An arginine on a surface loop, with an isoleucine on one side and an aspartate on the other, marked the site where this antibody fragment sat. The target was elongation factor Ts from Candidatus Desantisbacteria, possibly just one domain of it. Every structure and outcome here was computed, so the effects on binding, however believable, remain unmeasured predictions.

The target sequence: MNEGDAIKELRKSTGAPILDCRKVLKECGGDTEKARVILKEKGFAKAQRLESRSANQGTVASYIHHDGKAGALVEINCETDFVAKNEIFKALAKEITMQIVACSPLCVARENVSPDAVAKIPENEREDFYKTSCLLEQPSIRDGAVTIRDLIKEAMSKLGENIVVKRFIRYKVGE

The starting antibody: VH: EVQLVESGGGLVQPKGSLKLSCAASGFTFSSYSMNWVRQAPGKGLEWVARIHLKSTDYVTYYADSVKDRFTISRDDSQSMLYLQMNNLKTEDTAMYYCVRSRIQYWGQGTSVTVSS VL: DIQMTQSPASLSASVGETVTITCRASGNIFDLLAWFQQKQGKSPQLLVYNADFLADGVPSRFSGSGSGTQYSLKINSLQPEDFGSYYCQHDFNNLRTFGGGTKLEIK

Numbering runs sequentially along each chain. Antibody residues carry the label VH or VL, and unlabelled residues belong to the target.

## Candidate 1

We begin with VL Asn93Asp, in CDR-L3. The verdict was a predicted loss, and the starting design stayed. VL Asn93 had hydrogen-bonded to Ile141, backbone to backbone, whereas the variant found no reliable placement. Aspartate has the same backbone, so that contact alone did not explain the loss.

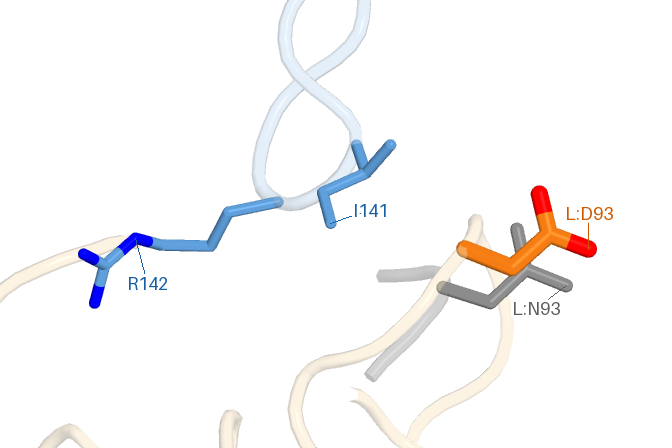
VL Asn93Asp beside Ile141 and Arg142, with the old side chain gray, the new one orange and target residues blue. Here and below, any dashes link polar atoms that lie close in one sampled model; the description keeps to bonds found in a majority of the models.

## Candidate 2

Together, VH Phe29Tyr and VL Asn94His left the modelled hold looser. VH Phe29, in CDR-H1, had made no lasting target contact, while VL Asn94, in CDR-L3, had hydrogen-bonded to the backbones of Arg142 and Gly144. The variant could not be placed with confidence. A ring may have fitted poorly against that loop, but neither swap could be blamed individually.

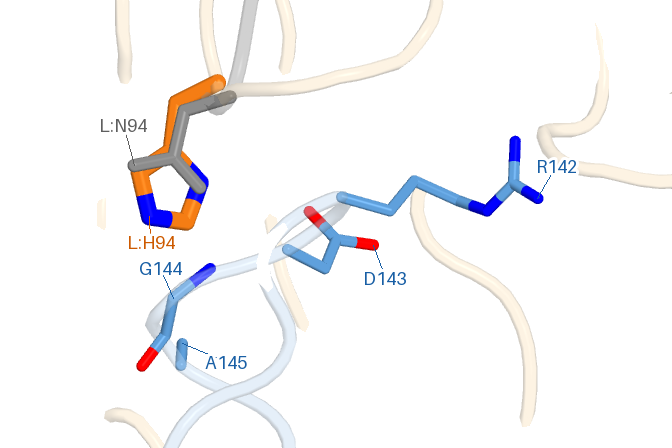
VL Asn94His, laid onto the earlier pose, near Arg142, Asp143, Gly144 and Ala145.

## Candidate 3

The antibody bearing VL Asn93Tyr was predicted to stick less well than the starting design. Again, an uncertain placement replaced the backbone pairing with Ile141. With both a small acid and a large aromatic faring worse, asparagine perhaps helped shape CDR-L3 for that pairing.

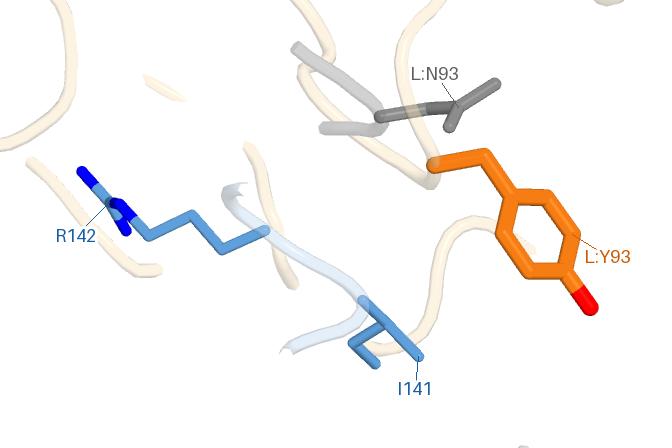
VL Asn93Tyr beside Ile141 and Arg142.

## Candidate 4

With VL Asn28Ser, in CDR-L1, predicted affinity rose, making this the best design so far. The asparagine had hydrogen-bonded to His65, while the serine only brushed His65 and His66. A shorter polar side chain may have fitted more easily beside this loop, though the lighter contact offered no clear explanation.

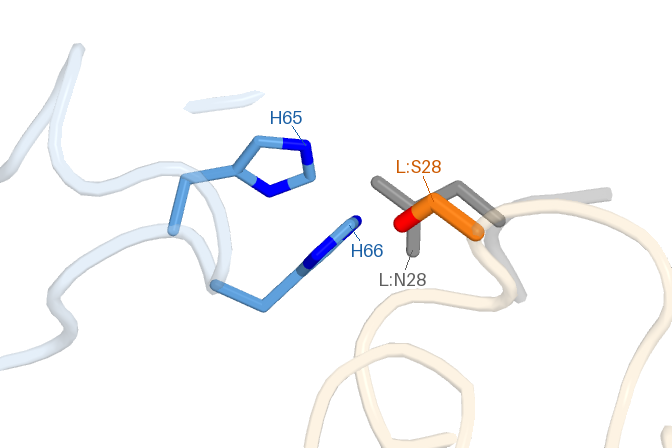
VL Asn28Ser beside His65 and His66.

## Candidate 5

Next came VH Ser101Thr, in CDR-H3. The computed verdict was neutral, and the swap was not kept. Serine had no persistent contact, and threonine just grazed Asp143. That aspartate gained a hydrogen bond from VH Ser33 and a salt bridge from VH Arg102, but lost its bond to VH His52, while VL Asn94 lost its backbone bond to Arg142. The exchanges apparently balanced.

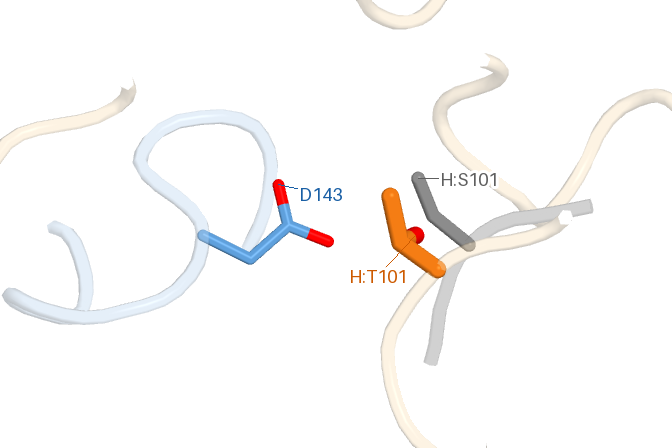
VH Ser101Thr near Asp143.

## Candidate 6

VL Phe30Ile, in CDR-L1, left the predicted grip far looser than in the best design so far. The phenylalanine had nestled against Tyr63, His65, Ala102 and Ile141, where a strand, a helix and loops met. With isoleucine, no dependable arrangement emerged. Although hydrophobic, a shorter, branched side chain probably could not cover the same surface as a flat ring.

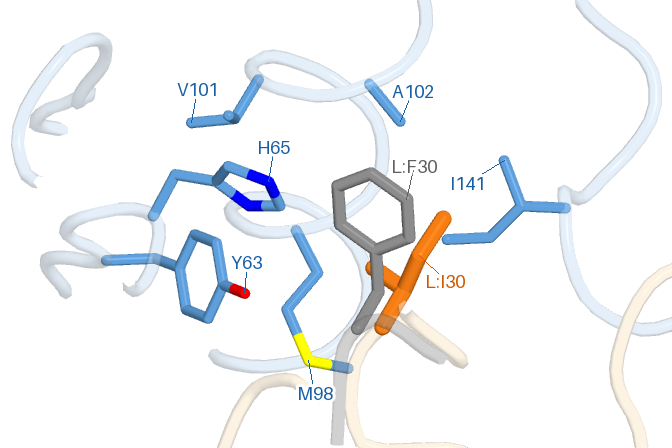
VL Phe30Ile, laid onto the earlier pose, among Tyr63, His65, Met98, Val101, Ala102 and Ile141.

## Candidate 7

The antibody carrying VL Asp91Gly, in CDR-L3, was expected to bind about as well as the best design so far, which stayed. Glycine gave up a salt bridge to Arg142 and only skimmed that residue and Ile141. VL Asn50 also lost its hydrogen bond to Arg142, VL Phe30 traded Ile141 for Val101, and Asp143 changed partners as in candidate 5. The bridge seemed dispensable, perhaps because other contacts compensated.

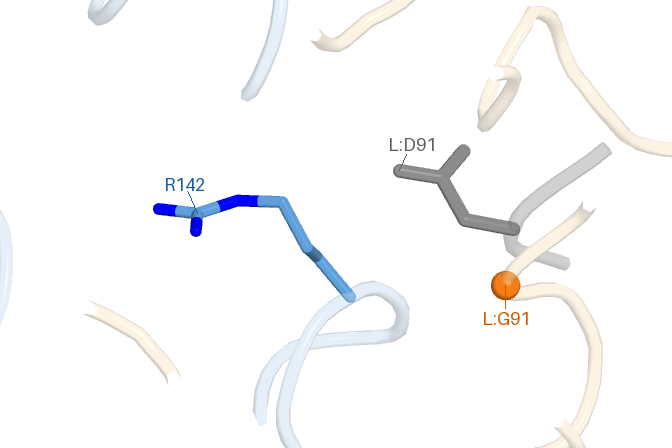
VL Asp91Gly beside Arg142.

## Candidate 8

As a result of VL Asn94Gly, computed affinity fell, and the swap was dropped. Glycine preserved the backbone pairing with Arg142 but lost the hydrogen bond to the backbone of Gly144. That suggested a role for a small polar side chain here, although glycine's flexibility may also have cost something.

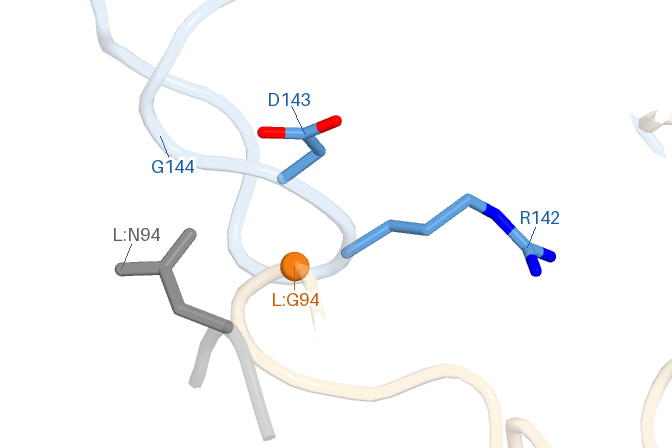
VL Asn94Gly beside Arg142, Asp143 and Gly144.

## Candidate 9

For VL Leu32Gly, in CDR-L1, the verdict was a predicted gain, and it became the best design so far. Leucine had pressed against Ile141 and Arg142, whereas glycine hardly reached Arg142. VL Ser28 now hydrogen-bonded to His65 and His66, and VH Ser33 replaced VH His52 in bonding to Asp143. Meanwhile, VL Asp91 lay less snugly against Arg142, and VL Asn94 lost its backbone bond there. Removing bulk may have let CDR-L1 settle more favorably.

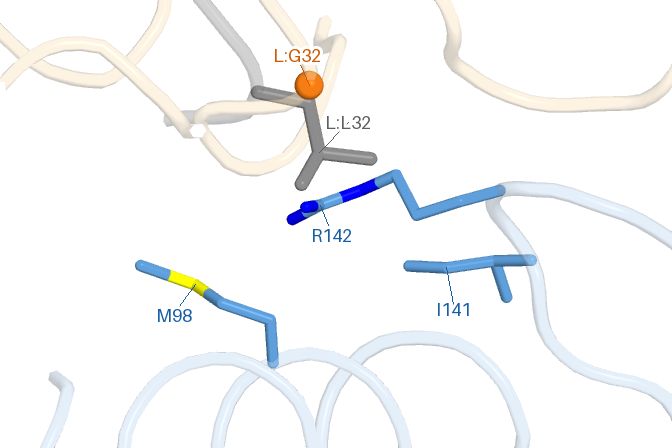
VL Leu32Gly near Met98, Ile141 and Arg142.

## Candidate 10

VL Phe92Val and VL Asn94Asp, both in CDR-L3, left the modelled hold tighter, and both were carried forward. The phenylalanine had rested on Ile141, while valine made only glancing contact with Ile141 and Arg142. Aspartate kept the hydrogen bond to the Gly144 backbone, despite sitting near the like-charged Asp143.

Further away, VH Thr28 gained a hydrogen bond to the Thr14 backbone, and VH Tyr32 one to Glu154. VH Gly26 lost its bond to Arg36, and VL Phe30 lost contact with Val101 and its backbone bond to Arg142. The antibody may have shifted slightly, but neither swap could be credited alone.

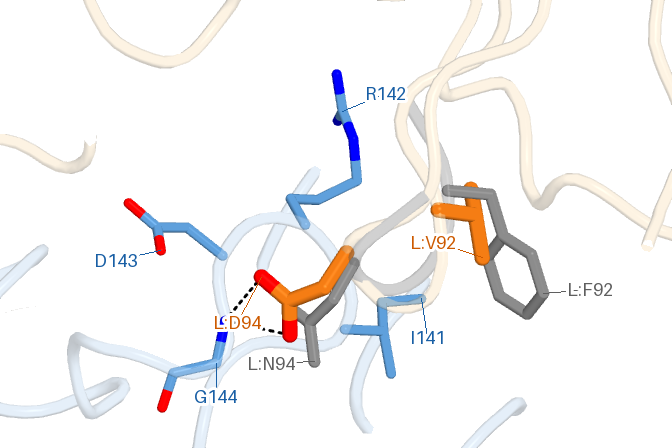
VL Phe92Val and VL Asn94Asp, with the old binder laid onto the new pose, near Ile141, Arg142, Asp143 and Gly144.

## Candidate 11

The antibody with VH Gln104Lys, in CDR-H3, was predicted to stick about as well as the best design so far, and was set aside. Neither side chain consistently reached the target, so the added positive charge presumably had little to act on.

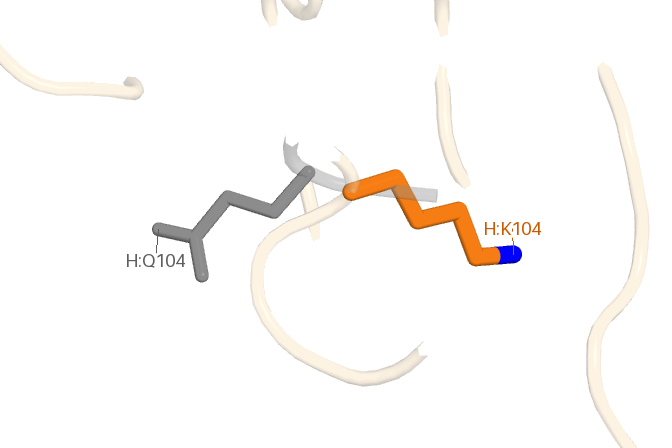
VH Gln104Lys, with no target residue close enough to be drawn.

## Candidate 12

With VH Leu53Ile, in CDR-H2, predicted affinity hardly moved, and leucine stayed. Both isomers lay against Ala145, offering it similar hydrocarbon surfaces. The bonds from VH Thr28 to Thr14 and VH Tyr32 to Glu154 disappeared without evident cost, casting doubt on their importance in candidate 10.

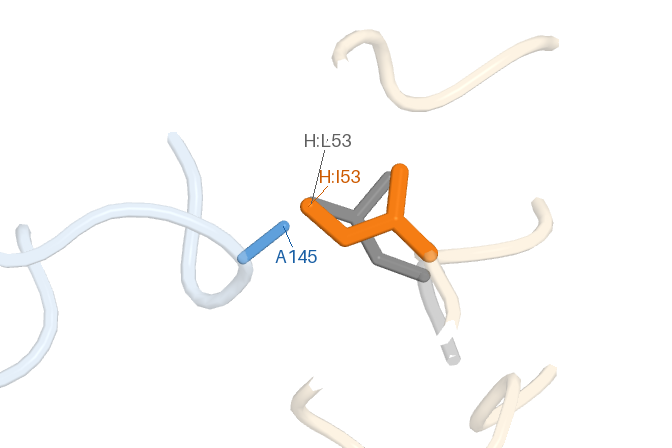
VH Leu53Ile beside Ala145, with the old binder laid onto the new pose.

## Candidate 13

Then came VL Asp31Glu, in CDR-L1. The verdict was a computed loss, so aspartate remained. Both acids leaned on Lys94 and Met98, along a helix, and formed a salt bridge with Lys94. The contacts did not explain the difference, though the longer, more flexible glutamate may have been costlier to hold in place.

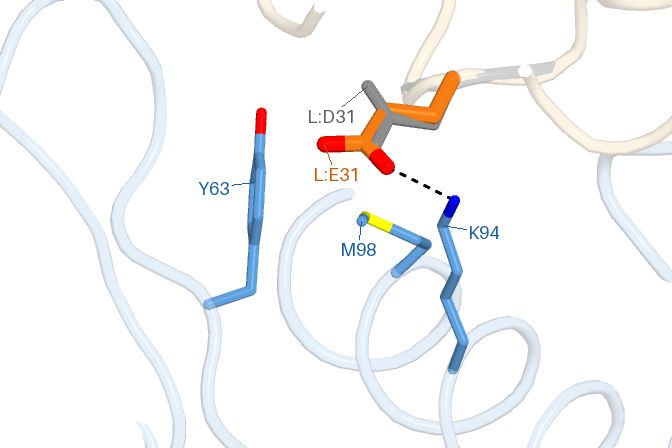
VL Asp31Glu near Tyr63, Lys94 and Met98.

## Candidate 14

VH Ser101Ile with VL Ser28Thr left the predicted grip looser, and neither was kept. Isoleucine turned a faint touch on Asp143 into close contact, and VH Arg102 also came to rest there. Threonine lay against His65, without serine's hydrogen bonds to His65 and His66. Losing those bonds or crowding a charged group with hydrocarbon could each have hurt, and this pairing could not separate them.

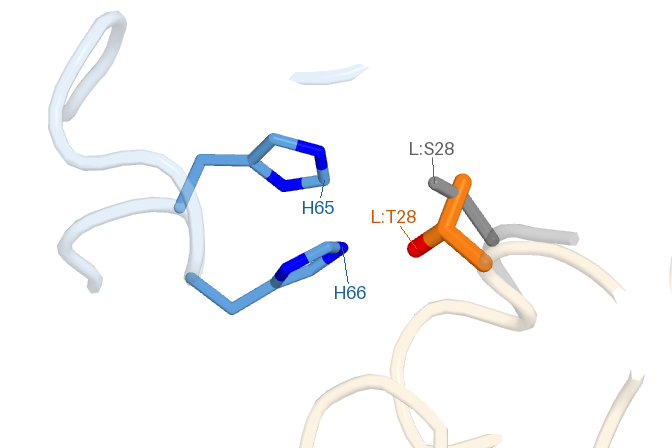
VL Ser28Thr beside His65 and His66.

## Candidate 15

The antibody bearing VL Phe30Gly was predicted to stick far worse than the best design so far, and was discarded. The ring had been lodged among His65, Met98, Ala102 and Ile141, and without it the complex had no trustworthy placement. Together with the isoleucine result, this pointed to the ring as an anchor.

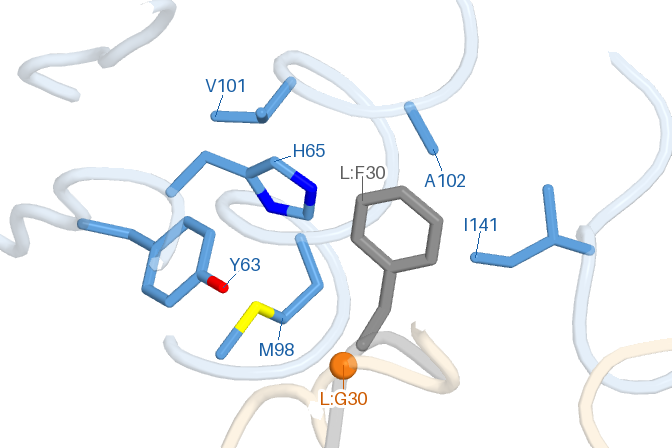
VL Phe30Gly, laid onto the earlier pose, among Tyr63, His65, Met98, Val101, Ala102 and Ile141.

## Candidate 16

With VH Leu53Ile and VH Thr56Ser combined, computed affinity was essentially unchanged, and neither was adopted. Both CDR-H2 positions lay against Ala145 before and after. This small alanine apparently tolerated modest changes in its neighbors' shapes.

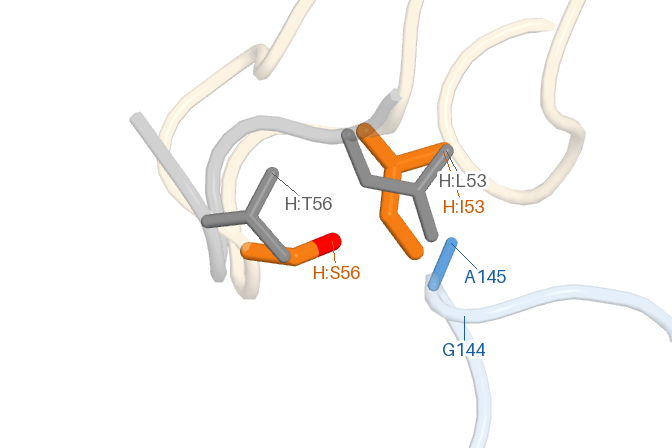
VH Leu53Ile and VH Thr56Ser near Gly144 and Ala145, with the old binder laid onto the new pose.

## What the predictions favored

The best design overall was candidate 10, carrying VL Asn28Ser, VL Leu32Gly, VL Phe92Val and VL Asn94Asp. It was predicted to bind far better than the starting antibody, with a confidently modelled interface.

The final antibody: VH: EVQLVESGGGLVQPKGSLKLSCAASGFTFSSYSMNWVRQAPGKGLEWVARIHLKSTDYVTYYADSVKDRFTISRDDSQSMLYLQMNNLKTEDTAMYYCVRSRIQYWGQGTSVTVSS VL: DIQMTQSPASLSASVGETVTITCRASGSIFDGLAWFQQKQGKSPQLLVYNADFLADGVPSRFSGSGSGTQYSLKINSLQPEDFGSYYCQHDVNDLRTFGGGTKLEIK

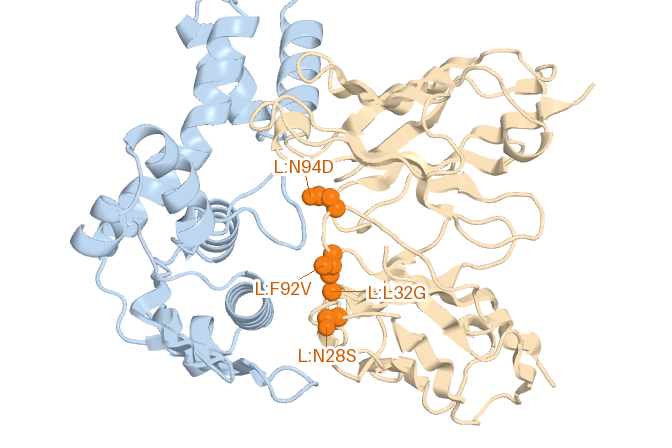
The whole final complex, with the target pale blue, the binder pale orange and side chains that differ from the start as orange spheres.

Above all, the predictions favored the aromatic ring of VL Phe30, set among His65, Met98, Ala102 and Ile141. Around it, they preferred small side chains: serine at VL 28 by the histidines, aspartate at VL 31 against Lys94, and glycine at VL 32 near Arg142. Along the loop from Ile141 to Gly144, they favored asparagine at VL 93 and a compact polar residue at VL 94 that could bond to the target's backbone, with aspartate there favored in combination with valine at VL 92.

VH Arg50 and VH Arg102 formed salt bridges with Asp143 and Glu154, but were never swapped. VL 91, VH 104 and the residues beside Ala145 tolerated the changes tried. What the predictions argued against was removing the VL Phe30 ring, replacing VL Asn93 with an acid or an aromatic, lengthening VL Asp31, or stripping the side chain from VL 94.